Substitutions in a minibinder directed at a Type VI secretion protein

The target was a Type VI secretion protein from Enterobacterales.

Target sequence: MAQHGRKALLVMLTGLLLCGCMSFKKTEPEVAYYHITFSATREANINKQQAPVPLKISVLTLRSDSAFMSADFFALHNKAASTLGDNLLGNEQFFLLPGGESIKISGEKKNERYYIGVIGEFQDLNNKTWRLIIPIVNAKKPPLYKFWNRQPPPQVIKVVANGQGLSVAENSGREK

Starting binder sequence: MLTEKELAELYKKYMKENNIDPYQPDKKDIKIVAKYFRKNFGDQKFLKNYKKASDSDLVAVEIAYVSDYLNQ

The predicted pose of the binder on its target:
Amino acid sequence: MAQHGRKALLVMLTGLLLCGCMSFKKTEPEVAYYHITFSATREANINKQQAPVPLKISVLTLRSDSAFMSADFFALHNKAASTLGDNLLGNEQFFLLPGGESIKISGEKKNERYYIGVIGEFQDLNNKTWRLIIPIVNAKKPPLYKFWNRQPPPQVIKVVANGQGLSVAENSGREK
Amino acid sequence: MLTEKELAELYKKYMKENNIDPYQPDKKDIKIVAKYFRKNFGDQKFLKNYKKASDSDLVAVEIAYVSDYLNQ
């Protein structure tokens, strides 16, 4: 009677010791990949002649969101480097065709705090969302028991420009 | 190598020499303007996203780039 109880207790204690060893895991560098697609509806950017025109998009990689979100359009459009200082890590620009094909930007998070700032240069800024801030967040590392070693899924973001400006689509987030 | 502004100025000069409005070309001139852009801007970074664009779409985008660089 007592011998079976002691064997069960020893197995439980051994299992607890193995779990305890995992508590010493080192903090590993955070890894985050992202894909952002940009598209514009036909009516996203209308000129004074009421014709749809290409929309200029600036994609800023940022160490911090505060200077980006507090600056006005002029400062970001004309003086981005001086306005953002060391927080500006990169800048890429392109035009979206009205109702045209999506444009994709891909990247990897390079800093503990990492943001994507998006600027749309709408002909008419009134009552439009002309700026977005998108934090790039860490992906969880796969557990050690998953030997197939799958890459963490990228953070997938869809940005749409329409008559009300820029927005992030509902299904943005990490996908399996 | 020519800067983006220098490329935009050469475009403007060429279009004016051919009696084409560099910012609002007529429909009859779209092929000519598109051919100019494909020939002279082909390896620029802003063409990588528009390699398969129609002539009309390419001209619209490239004129937007030209206007952007000349207003700096």

All structures and binding effects described here came from computation, not from measurement.

1. The first variant changed binder tyrosine 65 to tryptophan in helix 4, where the tyrosine had rested against target Phe95. As a result, predicted affinity increased, and this variant became the incumbent. Trp65 retained Phe95 and also reached target Lys56 and Gln93, suggesting that its larger ring covered more of the strand surface.

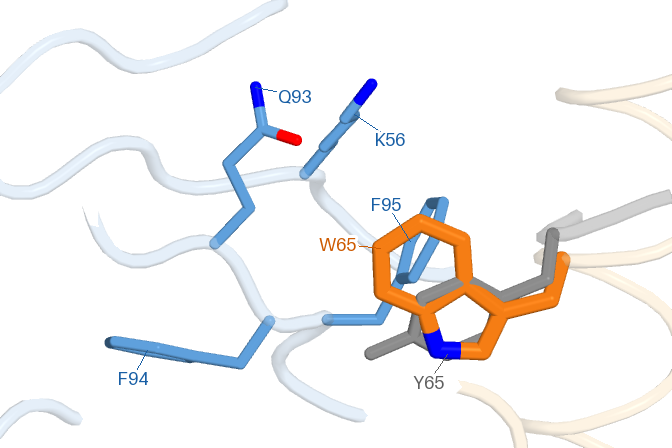
Tyrosine 65 to tryptophan, with the old side chain gray, the new one orange, and target Lys56, Gln93, Phe94 and Phe95 blue. Each close-up shows one of several predicted models, with close polar atoms joined by dashes; only those that persist from model to model count as bonds in the text.

2. Three substitutions were combined in helix 4: aspartate 57 to leucine, alanine 60 to valine and aspartate 68 to leucine. Asp57 had contacted target Leu97, Ala60 had grazed target Pro54 and Leu97, and Asp68 had formed a salt bridge with target Lys56 while lying near target Glu121. For this variant, the computed strength of binding shrank sharply. No reliable complex emerged. Losing the salt bridge may have contributed, but no substitution was isolated.

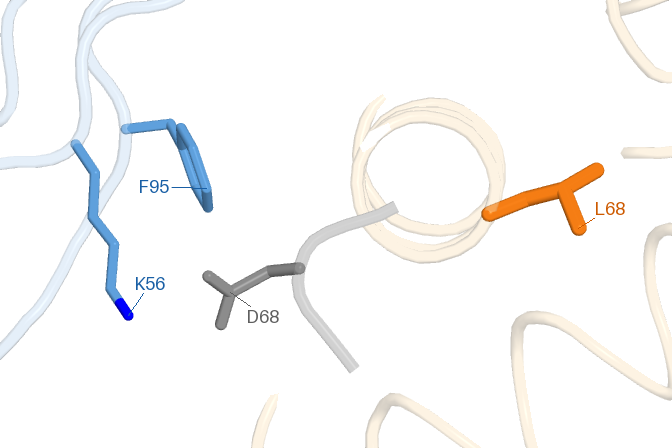
Aspartate 68 to leucine, superimposed on the incumbent's pose, with target Lys56 and Phe95.

3. Lysine 45 to phenylalanine and lysine 48 to methionine, in helix 3, accompanied aspartate 68 to threonine. Lys45 had brushed target Gln93, while Lys48 and Asp68 had paired with target Glu92 and Lys56, respectively. Following these substitutions, the binder was predicted to bind far more weakly. Its placement became uncertain, possibly because the charge pairs were removed together.

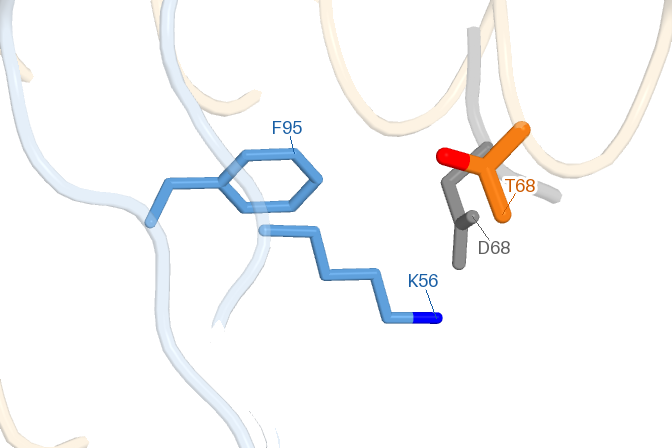
Aspartate 68 to threonine, overlaid on the incumbent's pose, with target Lys56 and Phe95.

4. This variant combined lysine 48 to histidine, asparagine 49 to valine and alanine 64 to tryptophan. In helix 3, Lys48 had paired with target Glu92 and Asn49 had skimmed target Phe94; in helix 4, Ala64 had sat against target Pro54 and Phe95. The variant was modelled as binding much less tightly than the incumbent. It had no dependable pose. Crowding by tryptophan was plausible, although inseparable from the other changes.

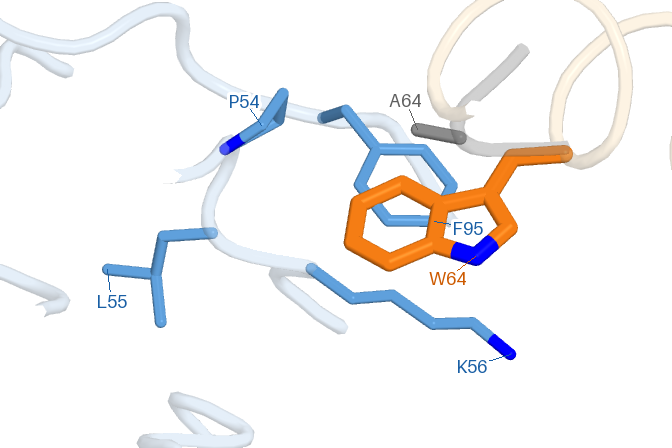
Alanine 64 to tryptophan, placed on the incumbent's pose, with target Pro54, Leu55, Lys56 and Phe95.

5. Binder serine 56 to alanine altered a helix 4 residue that had made no lasting contact with the target. On this prediction, the substitution would make binding stronger, and it was carried forward. Ala56 made no lasting contact either, so the interface offered no explanation. Alanine's preference for helices may have steadied the binder.

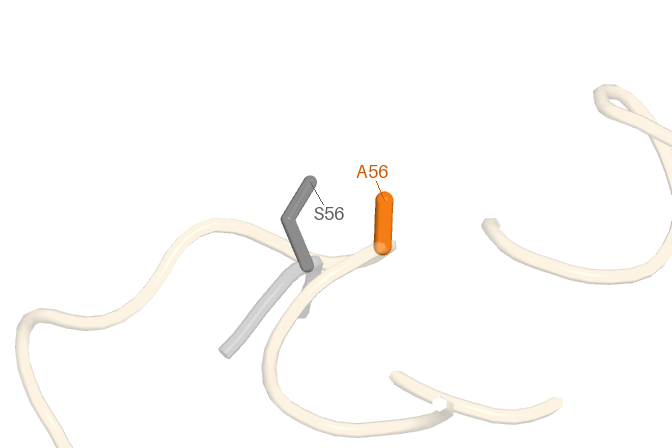
Binder serine 56 to alanine, with no target residue near enough to be drawn.

6. Aspartate 57 to glycine removed a helix 4 side chain that had lain against target Leu97. With this substitution, the binder was expected to bind far more loosely. The complex could not be modelled with confidence. Reduced contact or greater backbone flexibility may have been costly in this particular sequence.

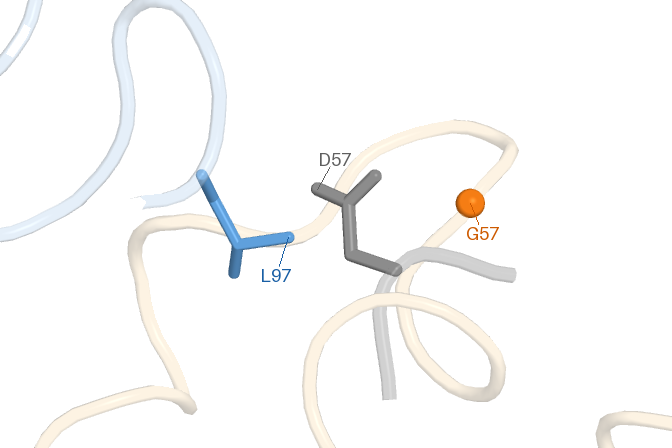
Aspartate 57 to glycine, superimposed on the incumbent's pose, with target Leu97.

7. Asparagine 49 to aspartate placed a charge in helix 3, where the amide side chain had touched target Ile103. As a result, predicted affinity decreased. Asp49 still touched Ile103, so no lost contact accounted for the decline. A carboxylate is harder to strip of water than an amide and probably suited this nonpolar neighbor less well.

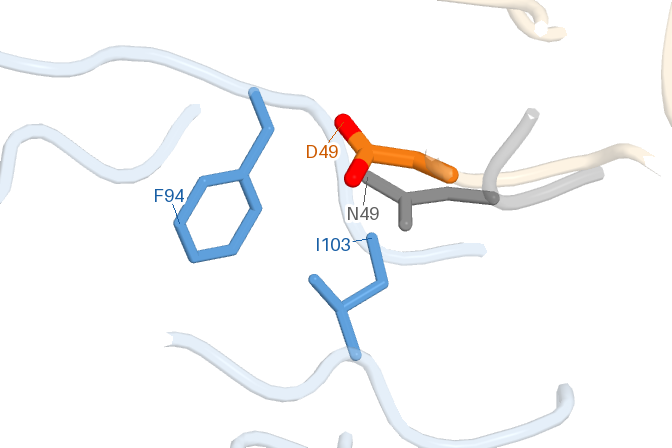
Asparagine 49 to aspartate, with target Phe94 and Ile103.

8. Glutamate 62 to leucine replaced a helix 4 residue that had lacked any persistent target contact. For this variant, the modelled strength of binding fell steeply. No trustworthy arrangement of the two proteins was obtained, and the contacts did not explain why.

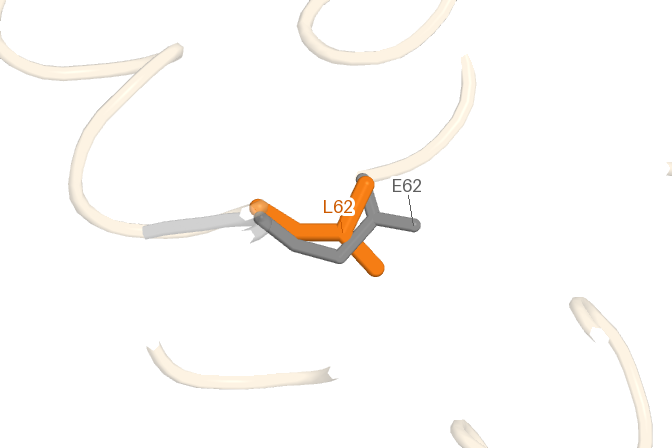
Glutamate 62 to leucine, overlaid on the incumbent's pose, with no target residue close enough to show.

9. Glutamate 62 to leucine was next combined with tryptophan 65 to tyrosine and serine 67 to glutamine, all in helix 4. Only Trp65 had consistently engaged the target, at Gln93, Phe94 and Phe95. Following these substitutions, the binder was predicted to bind more strongly, and all three were retained. Tyr65 contacted only Phe95, while Leu62 and Gln67 found no steady partner. Elsewhere, binder Tyr50 gained packing against Phe95, and binder Tyr69 a hydrogen bond to target Lys56. Because Leu62 and Tyr65 had each been the poorer option individually, their effects apparently depended on the surrounding sequence.

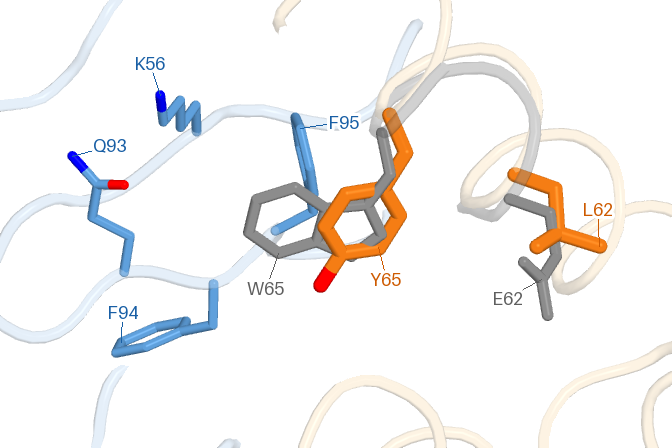
Tryptophan 65 to tyrosine and glutamate 62 to leucine, with target Lys56, Gln93, Phe94 and Phe95.

10. Glutamate 4 to lysine reversed a charge in helix 1, where the glutamate had only grazed target Gln93. The variant was computed to bind about as tightly as the incumbent and was not adopted. Lys4 lay near the similarly charged target Lys56. Binder Tyr69 lost its hydrogen bonds to target Lys56 and Gln93, while binder Asp68 gained contact with target Phe95. These changes may have been minor or offsetting.

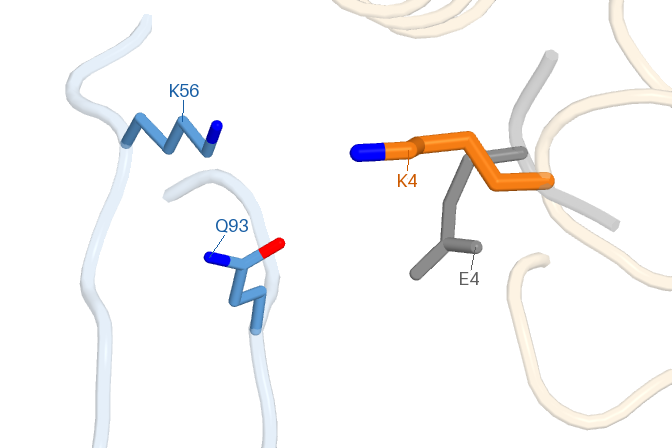
Glutamate 4 to lysine, with target Lys56 and Gln93.

11. Helix 4 received aspartate 57 to isoleucine, alanine 60 to methionine and alanine 64 to methionine. Asp57 had met target Leu97, both alanines had met target Pro54, and Ala64 had also touched target Phe95. On this prediction, the substitutions would make binding much weaker. No convincing pose resulted. The longer side chains may together have held the helix away from the target.

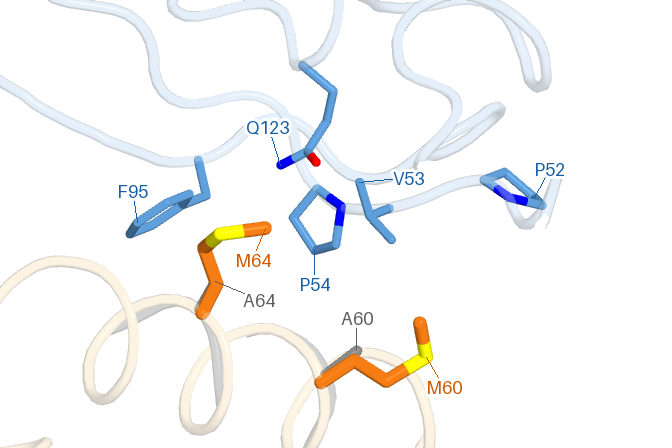
Alanines 60 and 64 to methionine, placed on the incumbent's pose, with target Pro52, Val53, Pro54, Phe95 and Gln123.

12. Asparagine 49 to serine, alanine 53 to tryptophan and alanine 60 to isoleucine spanned helix 3, the following loop and helix 4. Asn49 had contacted target Ile103, Ala53 had brushed target Leu97, and Ala60 had rested on target Pro54. With this combination, the binder was expected to bind far more loosely. Its position was unresolved. Added bulk was a possible cause, although no single residue could be blamed.

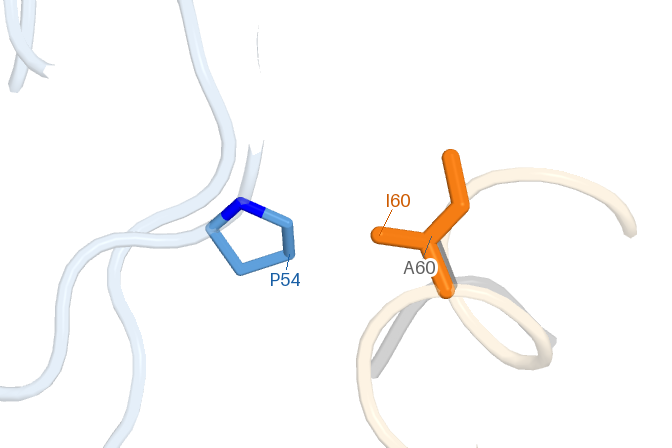
Alanine 60 to isoleucine, superimposed on the incumbent's pose, with target Pro54.

13. Alanine 64 to leucine enlarged the helix 4 residue facing target Pro54 and Phe95. As a result, computed affinity decreased. Leu64 kept both partners, but the surroundings shifted. Binder Lys45 gained a salt bridge with target Glu92, and binder Lys52 a backbone hydrogen bond to target Glu101. Binder Asp68 no longer lay near target Glu121, and binder Tyr69 lost its bond to target Lys56. The larger residue probably reseated the binder at a cost that the gains did not repay.

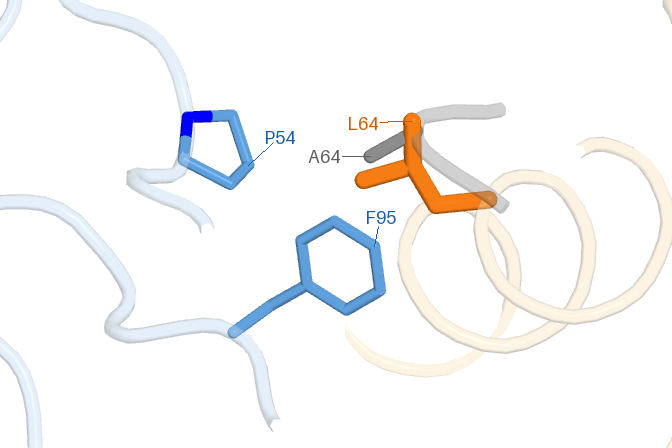
Alanine 64 to leucine, with target Pro54 and Phe95.

14. Glutamate 4 to serine in helix 1 joined aspartate 57 to glycine and tyrosine 65 to leucine in helix 4. Glu4 had skimmed target Gln93, while Asp57 and Tyr65 had leaned on target Leu97 and Phe95, respectively. For this variant, the predicted strength of binding grew, and it became the incumbent. Ser4 had no stable contact, Gly57 scarcely reached Leu97, and Leu65 retained Phe95. Binder Phe46 and Val61 gained contact with Phe95, whereas binder Tyr50 lost Leu97 and binder Tyr69 its bond to target Lys56. Fuller enclosure of Phe95 may explain why the combination succeeded although Gly57 alone had fared badly.

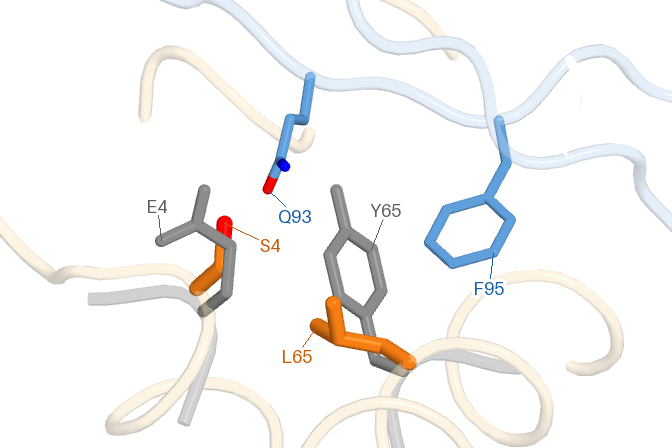
Tyrosine 65 to leucine and glutamate 4 to serine, with target Gln93 and Phe95.

15. Alanine 64 to lysine introduced a long, charged side chain where a methyl group had met target Pro54 and Phe95. Following this substitution, the binder was predicted to bind more weakly. Lys64 preserved both contacts, but binder Tyr69 replaced Asp68 in packing against target Lys56. As with leucine, the site appeared better suited to a small residue.

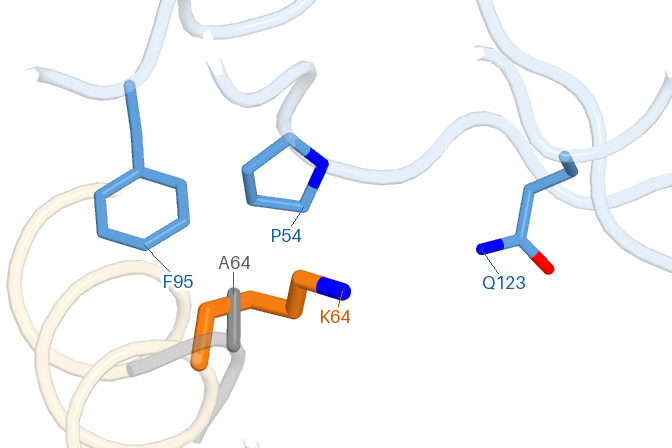
Alanine 64 to lysine, with target Pro54, Phe95 and Gln123.

16. Valine 61 to glutamate changed a helix 4 residue that had nestled against target Phe95 and Leu97. The variant was modelled as binding much less tightly than the incumbent. It could not be placed reliably, probably because these hydrophobic residues offered no partner for a buried charge.

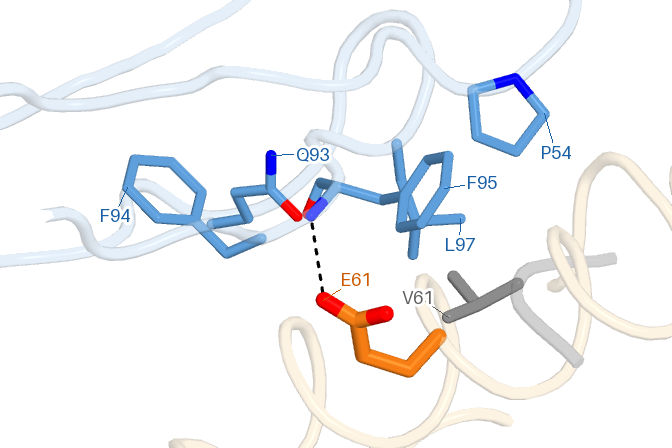
Valine 61 to glutamate, overlaid on the incumbent's pose, with target Pro54, Gln93, Phe94, Phe95 and Leu97.

17. Tyrosine 50 to aspartate replaced a helix 3 residue that had hydrogen bonded to the backbone of target Phe95 and packed against both Phe95 and target Ile103. On this prediction, the substitution would make binding far weaker. Asp50 only grazed Ile103, and binder Asn49, Val61 and Asp68 lost their packing against target Ile103, Leu97 and Lys56, respectively. Binder Phe46 gained target Gln93 and Phe94, and binder Tyr69 bonded to Lys56, without compensating. Aspartate was presumably too short and polar to do tyrosine's work.

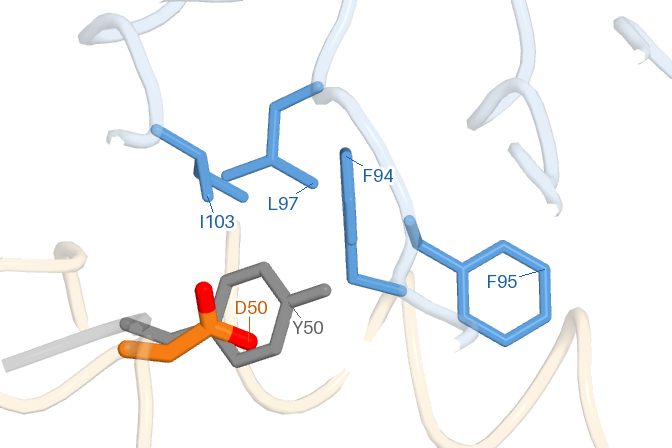
Tyrosine 50 to aspartate, with target Phe94, Phe95, Leu97 and Ile103.

The best design overall was variant 14, which had a confidently modelled interface and was predicted to bind far better than the starting binder. It differed from the start in carrying Ser4, Ala56, Gly57, Leu62, Leu65 and Gln67.

Final binder sequence: MLTSKELAELYKKYMKENNIDPYQPDKKDIKIVAKYFRKNFGDQKFLKNYKKASDAGLVAVLIALVQDYLNQ

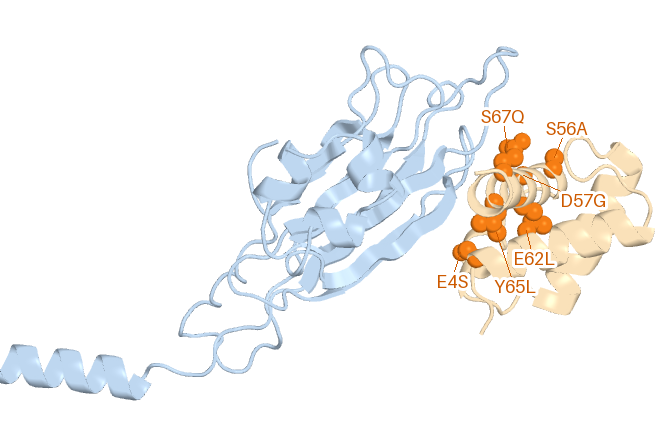
The final complex, with the target pale blue, the binder pale orange, and side chains that differ from the start as orange spheres.

Taken together, the predictions favored a binder whose helices 3 and 4 enclosed target Phe95 and covered the nearby Pro54, Leu97 and Ile103. Single substitutions supported tyrosine at binder position 50, for its packing and backbone hydrogen bond, along with nonpolar valine at 61, small alanine at 64 and neutral asparagine at 49. Binder Phe46 and Leu65 completed the patch, although position 65 also accommodated aromatic residues. At the polar edge, binder Asp68 paired with target Lys56, binder Tyr69 bonded to target Gln93, and binder Lys52 lay against target Glu101. Keeping Asp68 and a small Ala60 appeared prudent, but both were changed only in combinations. The predictions disfavored negative charge at binder positions 49, 50 and 61, and bulk at 64. Gly57 and Leu62 were each unfavorable alone and were favored only alongside other substitutions.